Student: How does an antibody grip a surface where greasy leucines on strands lie among charged side chains and backbone groups seeking hydrogen bonds? That is the problem at this site on a DUF192 domain-containing protein from Variovorax.

The target is: MTSLRIDALPSVDLDCNGRRLGVALYLAETFGARLRGLLGQPPLPHGVGLGIQPCSSVHGAGMRFALEVWFLDRSGLVLGIRALAPWRVIVHRGARSVIEWAPGEAQRLGVAVGDRLLQLPRRSAA

The starting Fv is: VH: EVQLVESGGGLVQPGGSLRLSCAASGFTFDDYLMHWVRQAPGKGLEWVAYIRVEYGYTYYADSVKGRFTISADTSKNTAYLQMNSLRAEDTAVYYCARQETGWSITDQGIDYWGQGTLVTVSS VL: DIQMTQSPSSLSASVGDRVTITCRASQSIHNYLAWYQQKPGKAPKLLIYSASKLQSGVPSRFSGSRSGTDFTLTISSLQPEDFATYYCQQQGYLPFTFGQGTKVEIK

Modelled complex:
Amino acid sequence: MTSLRIDALPSVDLDCNGRRLGVALYLAETFGARLRGLLGQPPLPHGVGLGIQPCSSVHGAGMRFALEVWFLDRSGLVLGIRALAPWRVIVHRGARSVIEWAPGEAQRLGVAVGDRLLQLPRRSAA
Amino acid sequence: EVQLVESGGGLVQPGGSLRLSCAASGFTFDDYLMHWVRQAPGKGLEWVAYIRVEYGYTYYADSVKGRFTISADTSKNTAYLQMNSLRAEDTAVYYCARQETGWSITDQGIDYWGQGTLVTVSS
Amino acid sequence: DIQMTQSPSSLSASVGDRVTITCRASQSIHNYLAWYQQKPGKAPKLLIYSASKLQSGVPSRFSGSRSGTDFTLTISSLQPEDFATYYCQQQGYLPFTFGQGTKVEIK
Repeated sequence: MTSLRIDALPSVDLDCNGRRLGVALYLAETFGARLRGLLGQPPLPHGVGLGIQPCSSVHGAGMRFALEVWFLDRSGLVLGIRALAPWRVIVHRGARSVIEWAPGEAQRLGVAVGDRLLQLPRRSAA
Repeated sequence: EVQLVESGGGLVQPGGSLRLSCAASGFTFDDYLMHWVRQAPGKGLEWVAYIRVEYGYTYYADSVKGRFTISADTSKNTAYLQMNSLRAEDTAVYYCARQETGWSITDQGIDYWGQGTLVTVSS
Repeated sequence: DIQMTQSPSSLSASVGDRVTITCRASQSIHNYLAWYQQKPGKAPKLLIYSASKLQSGVPSRFSGSRSGTDFTLTISSLQPEDFATYYCQQQGYLPFTFGQGTKVEIK
């Protein structure tokens, strides 16, 4: 098994400054899930993210597509929103977690640096 | 010092209504989830509802959905539970309790509980 | 809804004993589980959150652990003040559900 099954991860929605975003954020909290990231996965569709915690840096090694990365502090404050190209590394000091998205997702969702995100619980699978 | 003081419990007939209050002090009310949890006499704990105070997001247990409304008034640092169409099975001690918000709502536990207010639904 | 099955429903133990209480979730909740202690006539008190993190002010004899969907509260050396009812609660999915409780009685 060389790739992470995203749909087997727990998922939450997000609030941004009191506005529900209507997304599926999958949470990579085990060591194996954090290590594997998006390796071997197709590009994320819009509205689908991968959250990694703890995390302050991400790399694109082995990736064949670009990502958008949101860097968060422990309270969910968006510290930075940056593109990650294949074979690049980005770091944000002070970040405690990241969310990986398709490129352009912050503009689609109306999310900016300085916004505060909160995870919204979902009901168990129907 | 953190305080949560419930009030508004009492005896009510089936089909009746009550409003419970939870007056909060000693912490930044807007930074918290406020929960209602109930316990029928001699029974276990049952989660009822919560509100994310700052933004007003509310969630309910299925057993009370459509009959109970949780709300908060940040100017009074008070959470409320409006209970309508009360049934005998709603008889319980009702606790309000707080949970600090963070990036994930599960980063902290429900760390402070009021002493509860008794609601009795009986003919 | 996620069912939390707590066992045993009650137990008797002596001061100094190691006590173990378990909760099983009906599906994965990851580490989103809390443990509470409740004494008669009193409000619940948080002991453990996020499956294994000790709440401030709680004695270190209390600990929590997870194996898959099985969660364990351990009291390493039972004290007289530890007789109470213990509840687990999952906070991974709505509605947030409690186990049925475990009453710990001192012999």

Tutor: The structures and binding effects here are all computed, so experiments might show something different. Numbering runs sequentially along each chain; binder residues carry VH or VL, and the others belong to the target. An edit enters the working design only if it improves predicted binding.

Student: We start with N to G at VL position 31, where the asparagine has no lasting contact with the target. Does that raise binding?

Tutor: It doesn't; predicted binding is flat. Glycine makes no lasting contact either, which probably explains the indifference. Asparagine stays.

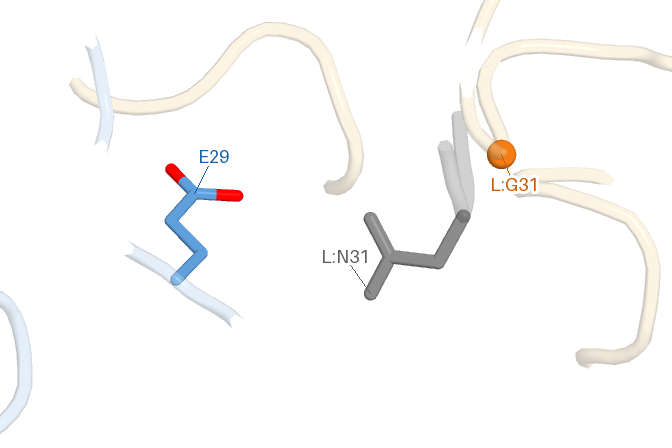
N to G at VL position 31 near target E29, with the old side chain gray, the new one orange and target residues blue. Each close-up shows one of several predicted models, with close polar atoms joined by dashes; only those that persist from model to model count as bonds in the text.

Student: VL Y32 only grazes L27. Would Y to W at this position hurt how the binder sticks?

Tutor: No, it is predicted to help. Tryptophan rests against P10, V12 and L27, so its larger ring seems to cover a nonpolar patch that tyrosine hardly reaches. VH I105 also gains a backbone hydrogen bond with Q119, though VH W103 loses its bond to Q53. The edit is kept.

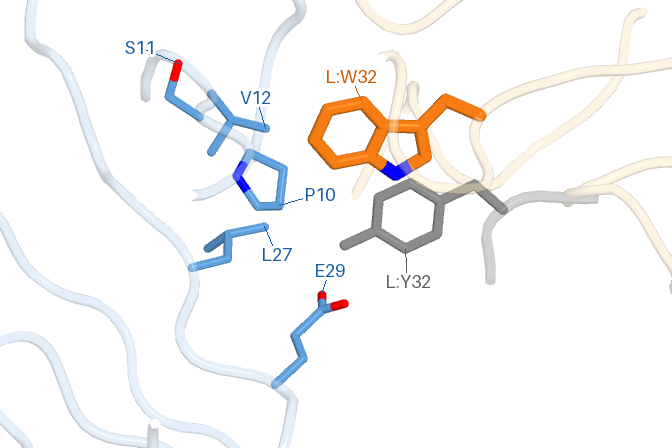
Y to W at VL position 32, with target P10, V12 and L27.

Student: VL L94 lies against P121 and R123, and its backbone pairs with those of R122 and S124. What's the verdict on L to Y there?

Tutor: Favorable: stronger predicted binding. Tyrosine preserves those contacts and also leans on R122. A broad ring plausibly suits the proline and the hydrocarbon stems of the arginines. It joins the working design.

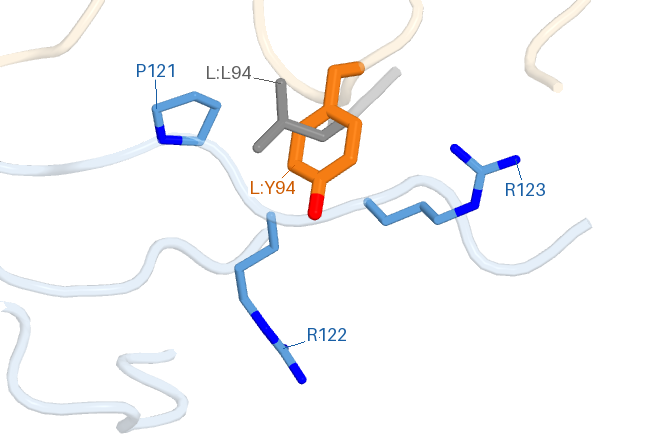
L to Y at VL position 94, with target P121, R122 and R123.

Student: VL S28 hydrogen-bonds to E29. Does S to T at position 28 push affinity up or down?

Tutor: Neither direction, the predictions suggest. Threonine gives up that bond and merely brushes A8, P10 and E29, so the bond is probably worth little. Serine remains.

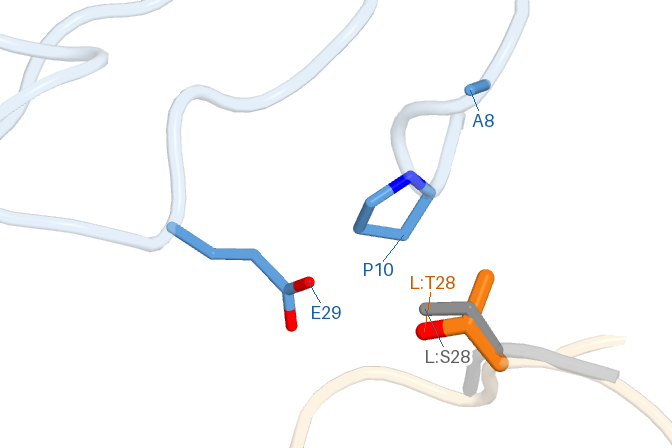
S to T at VL position 28, with target A8, P10 and E29.

Student: VH R52 rests on L118. Were the binder to carry R to N there, how would it fare?

Tutor: Likely better than the working design, so the edit carries forward. Asparagine scarcely reaches L118, but VH Y55 now settles against that leucine. Removing a long, charged side chain may let the ring supply a more suitable nonpolar partner.

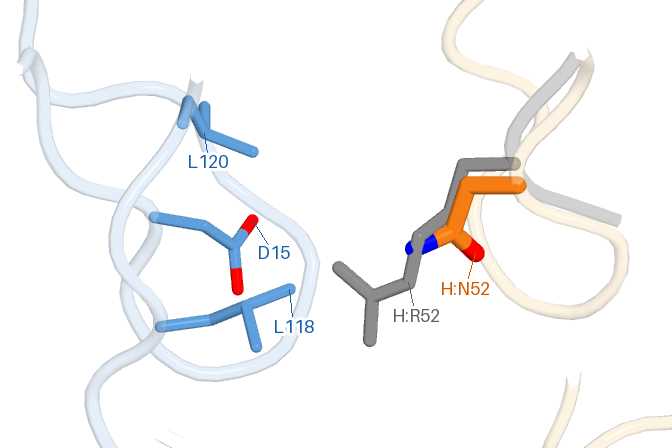
R to N at VH position 52, with target D15, L118 and L120.

Student: VL G92 lightly touches P121 and R122. Say whether G to E at position 92 raises binding.

Tutor: It doesn't; it lowers predicted binding. Glutamate only skims P10, S11, P121 and R122, while neighboring VL Y93 loses its hydrogen bond to the S11 backbone. The added side chain may disturb the loop without finding a partner for its charge.

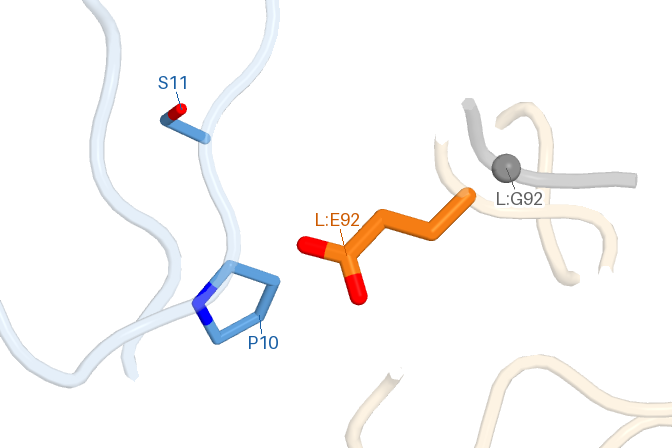
G to E at VL position 92, with target P10 and S11.

Student: VH G102 just grazes L118. Would G to R at position 102 hurt?

Tutor: Yes, it's predicted to hurt. Arginine engages L118 no better, while VH W103 loses its hydrogen bond to Q53 and VH I105 its packing against Q119. Glycine may allow a loop shape that seats those neighbors well, and it stays.

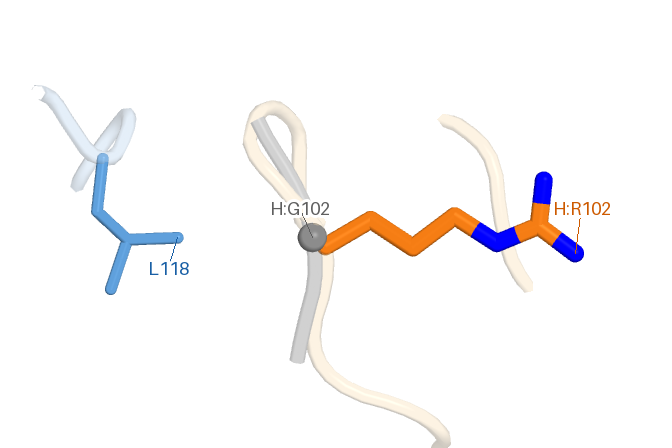
G to R at VH position 102, with target L118.

Student: This round returns to VL G92 and its light contact with P121 and R122. What's the verdict on G to Y?

Tutor: Unfavorable: weaker predicted binding. Tyrosine lies against P10 and hydrogen-bonds to the S11 backbone, but VH W103 shifts its contacts and loses its backbone pairing with Q119. Since glutamate also does worse, bulk here seems to unsettle the wider interface, even when it adds local contacts.

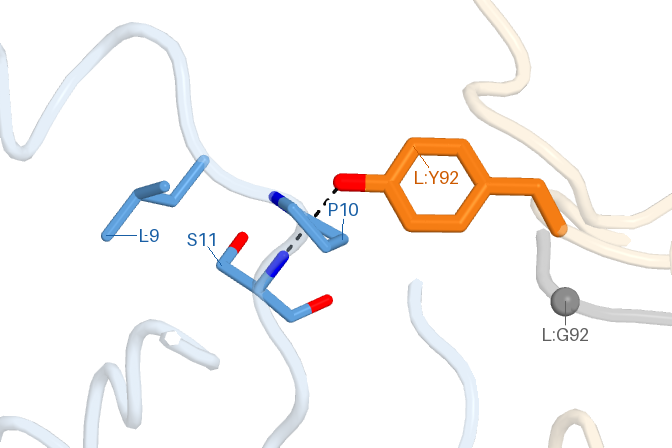
G to Y at VL position 92, with target L9, P10 and S11.

Student: VL W32 covers P10, V12 and L27. In your view, does W to R there move affinity up or down?

Tutor: Neither, as modelled. Arginine exchanges that packing for a hydrogen bond to Q119, and VH Y50 gains contact with P121. Both long side chains apparently reach the target better than tyrosine, through different chemistry. The working design keeps tryptophan.

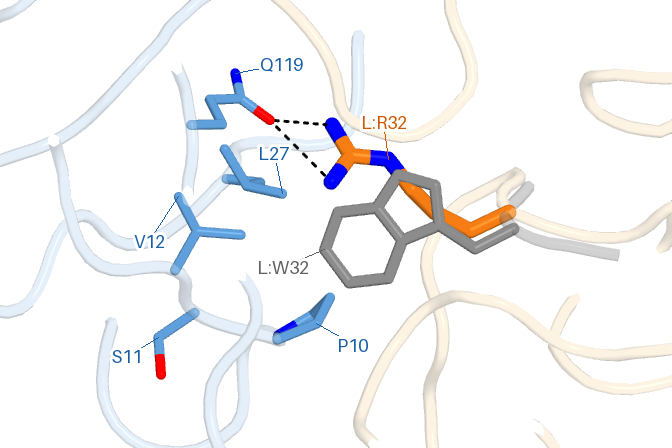
W to R at VL position 32, with target P10, V12, L27 and Q119.

Student: VH D107 has no persistent target contact. How would the binder fare with D to N at position 107?

Tutor: Likely on par with the working design. Asparagine doesn't engage the target either, so the charge seems unimportant here. Aspartate remains.

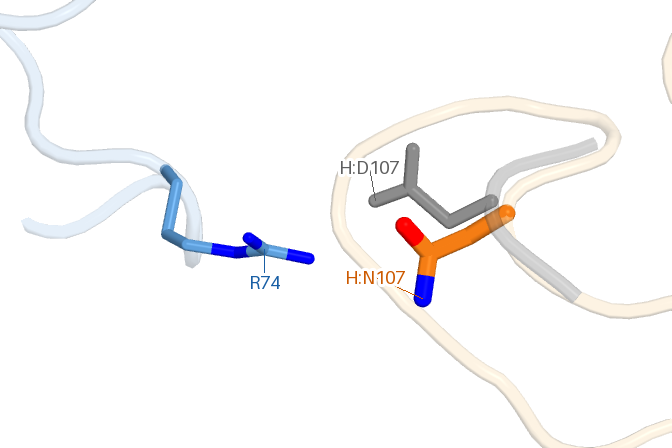
D to N at VH position 107, with target R74.

Student: VH Y57 lies against D15, R20 and L120, and hydrogen-bonds to D15 and the backbones of G18 and R20. Does Y to E there raise binding?

Tutor: It doesn't; predicted binding falls sharply. Glutamate still touches L120 and forms a salt bridge with R20, but it loses tyrosine's hydrogen bonds and puts a negative charge beside D15. The salt bridge probably cannot repay both costs.

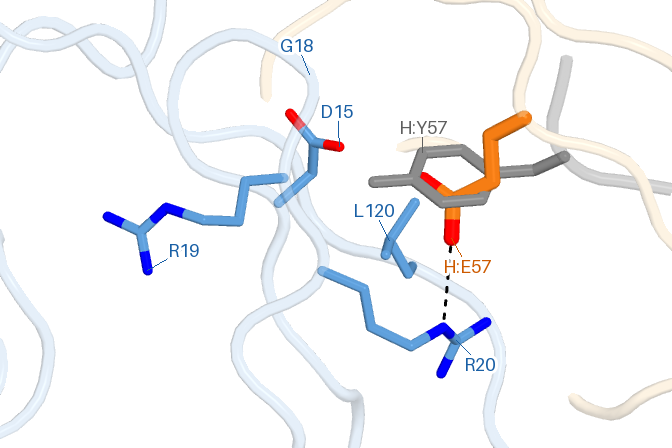
Y to E at VH position 57, with target D15, G18, R20 and L120.

Student: In the current working design, VL S28 no longer holds a steady target contact. Would S to M there hurt?

Tutor: No, no real effect is expected. Methionine only brushes E29. Together with the threonine round, this suggests a tolerant position at the rim, and serine stays.

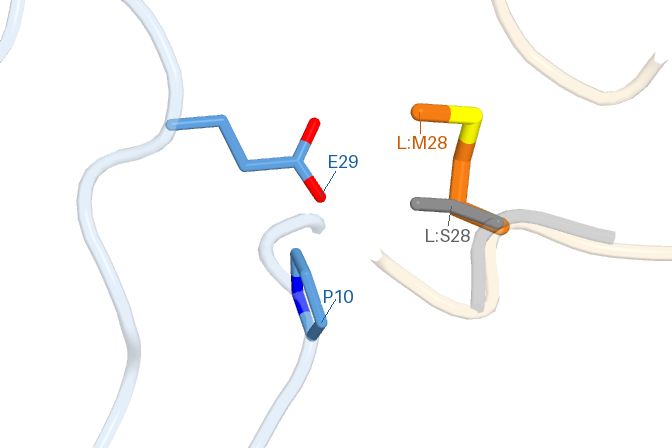
S to M at VL position 28, with target P10 and E29.

Student: VL H30 sits against P10 and E29. What's the verdict on H to S at position 30?

Tutor: Indifferent: no real change in computed binding. Serine still touches P10 and hydrogen-bonds to E29, perhaps an even trade for the lost ring contact. Histidine is retained.

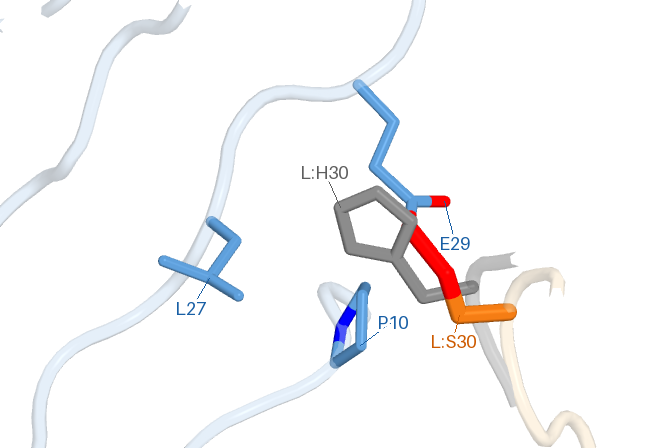
H to S at VL position 30, with target P10, L27 and E29.

Student: VL Y94 lies along P121, R122 and R123, with backbone bonds to R122 and S124. Does Y to E there push affinity up or down?

Tutor: Down, by a large predicted margin. The backbone bonds survive, but the side-chain packing disappears, and glutamate forms no salt bridge with either arginine. Tyrosine, leucine and glutamate rank in order of how much of this stretch they cover, suggesting that packing matters more here than opposite charge.

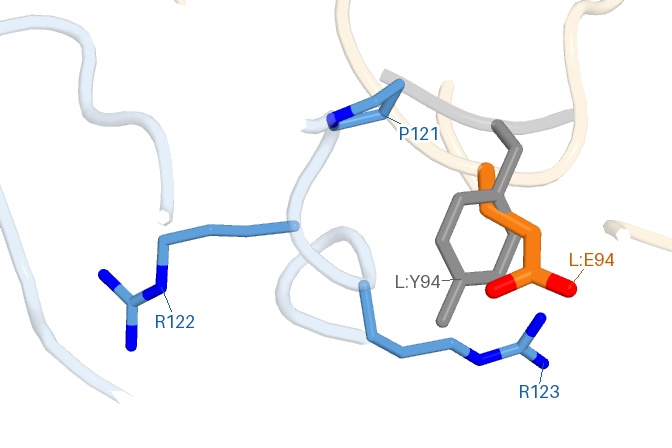
Y to E at VL position 94, with target P121, R122 and R123.

Student: VH W103 nestles among L14, L72, S75, G76, L117, L118 and Q119, hydrogen-bonds to Q53, and pairs with the Q119 backbone. Were the binder to carry W to S there, how would it fare?

Tutor: Far worse than the working design, by prediction. Only the backbone bond to Q119 remains. Serine is presumably too small and polar to fill that leucine-lined pocket.

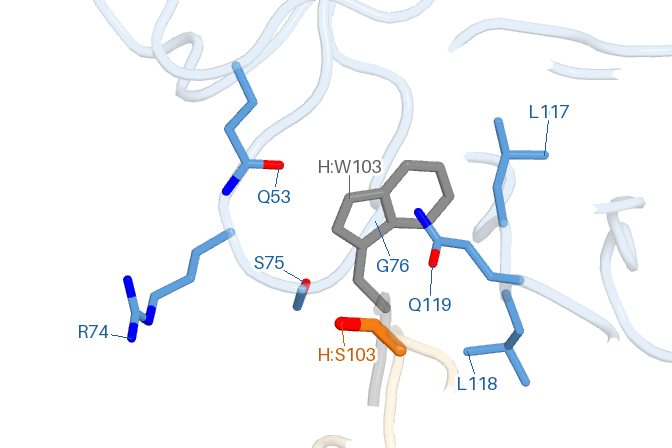
W to S at VH position 103, with target Q53, S75, G76, L117, L118 and Q119.

Student: Which design comes out best overall?

Tutor: The one combining Y to W at VL position 32, L to Y at VL position 94 and R to N at VH position 52. It is predicted to bind far better than the start, and its interface is modelled with confidence.

Its sequence is: VH: EVQLVESGGGLVQPGGSLRLSCAASGFTFDDYLMHWVRQAPGKGLEWVAYINVEYGYTYYADSVKGRFTISADTSKNTAYLQMNSLRAEDTAVYYCARQETGWSITDQGIDYWGQGTLVTVSS VL: DIQMTQSPSSLSASVGDRVTITCRASQSIHNWLAWYQQKPGKAPKLLIYSASKLQSGVPSRFSGSRSGTDFTLTISSLQPEDFATYYCQQQGYYPFTFGQGTKVEIK

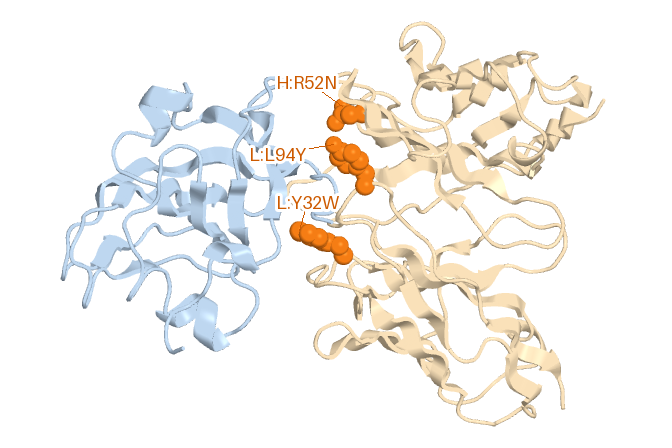
The whole final complex, with the target pale blue, the binder pale orange and side chains that differ from the start as orange spheres.

Student: So what does this target want from a binder?

Tutor: The predictions favor aromatic anchors: VH W103 in the leucine-lined pocket, VH Y57 combining packing with hydrogen bonds around D15 and R20, and VL Y94 along P121 to R123. Backbone pairing accompanies VH W103 and VL Y94 but does not make up for losing their rings.

They also favor a side chain that reaches the target from VL position 32, either tryptophan or arginine, and asparagine over arginine at VH position 52. VL positions 28, 30 and 31 and VH position 107 tolerate the edits tried. The things to avoid, as modelled, are adding bulk at VL G92 or VH G102, shrinking VH W103, and trading either anchoring tyrosine for glutamate, however inviting the nearby target arginines look.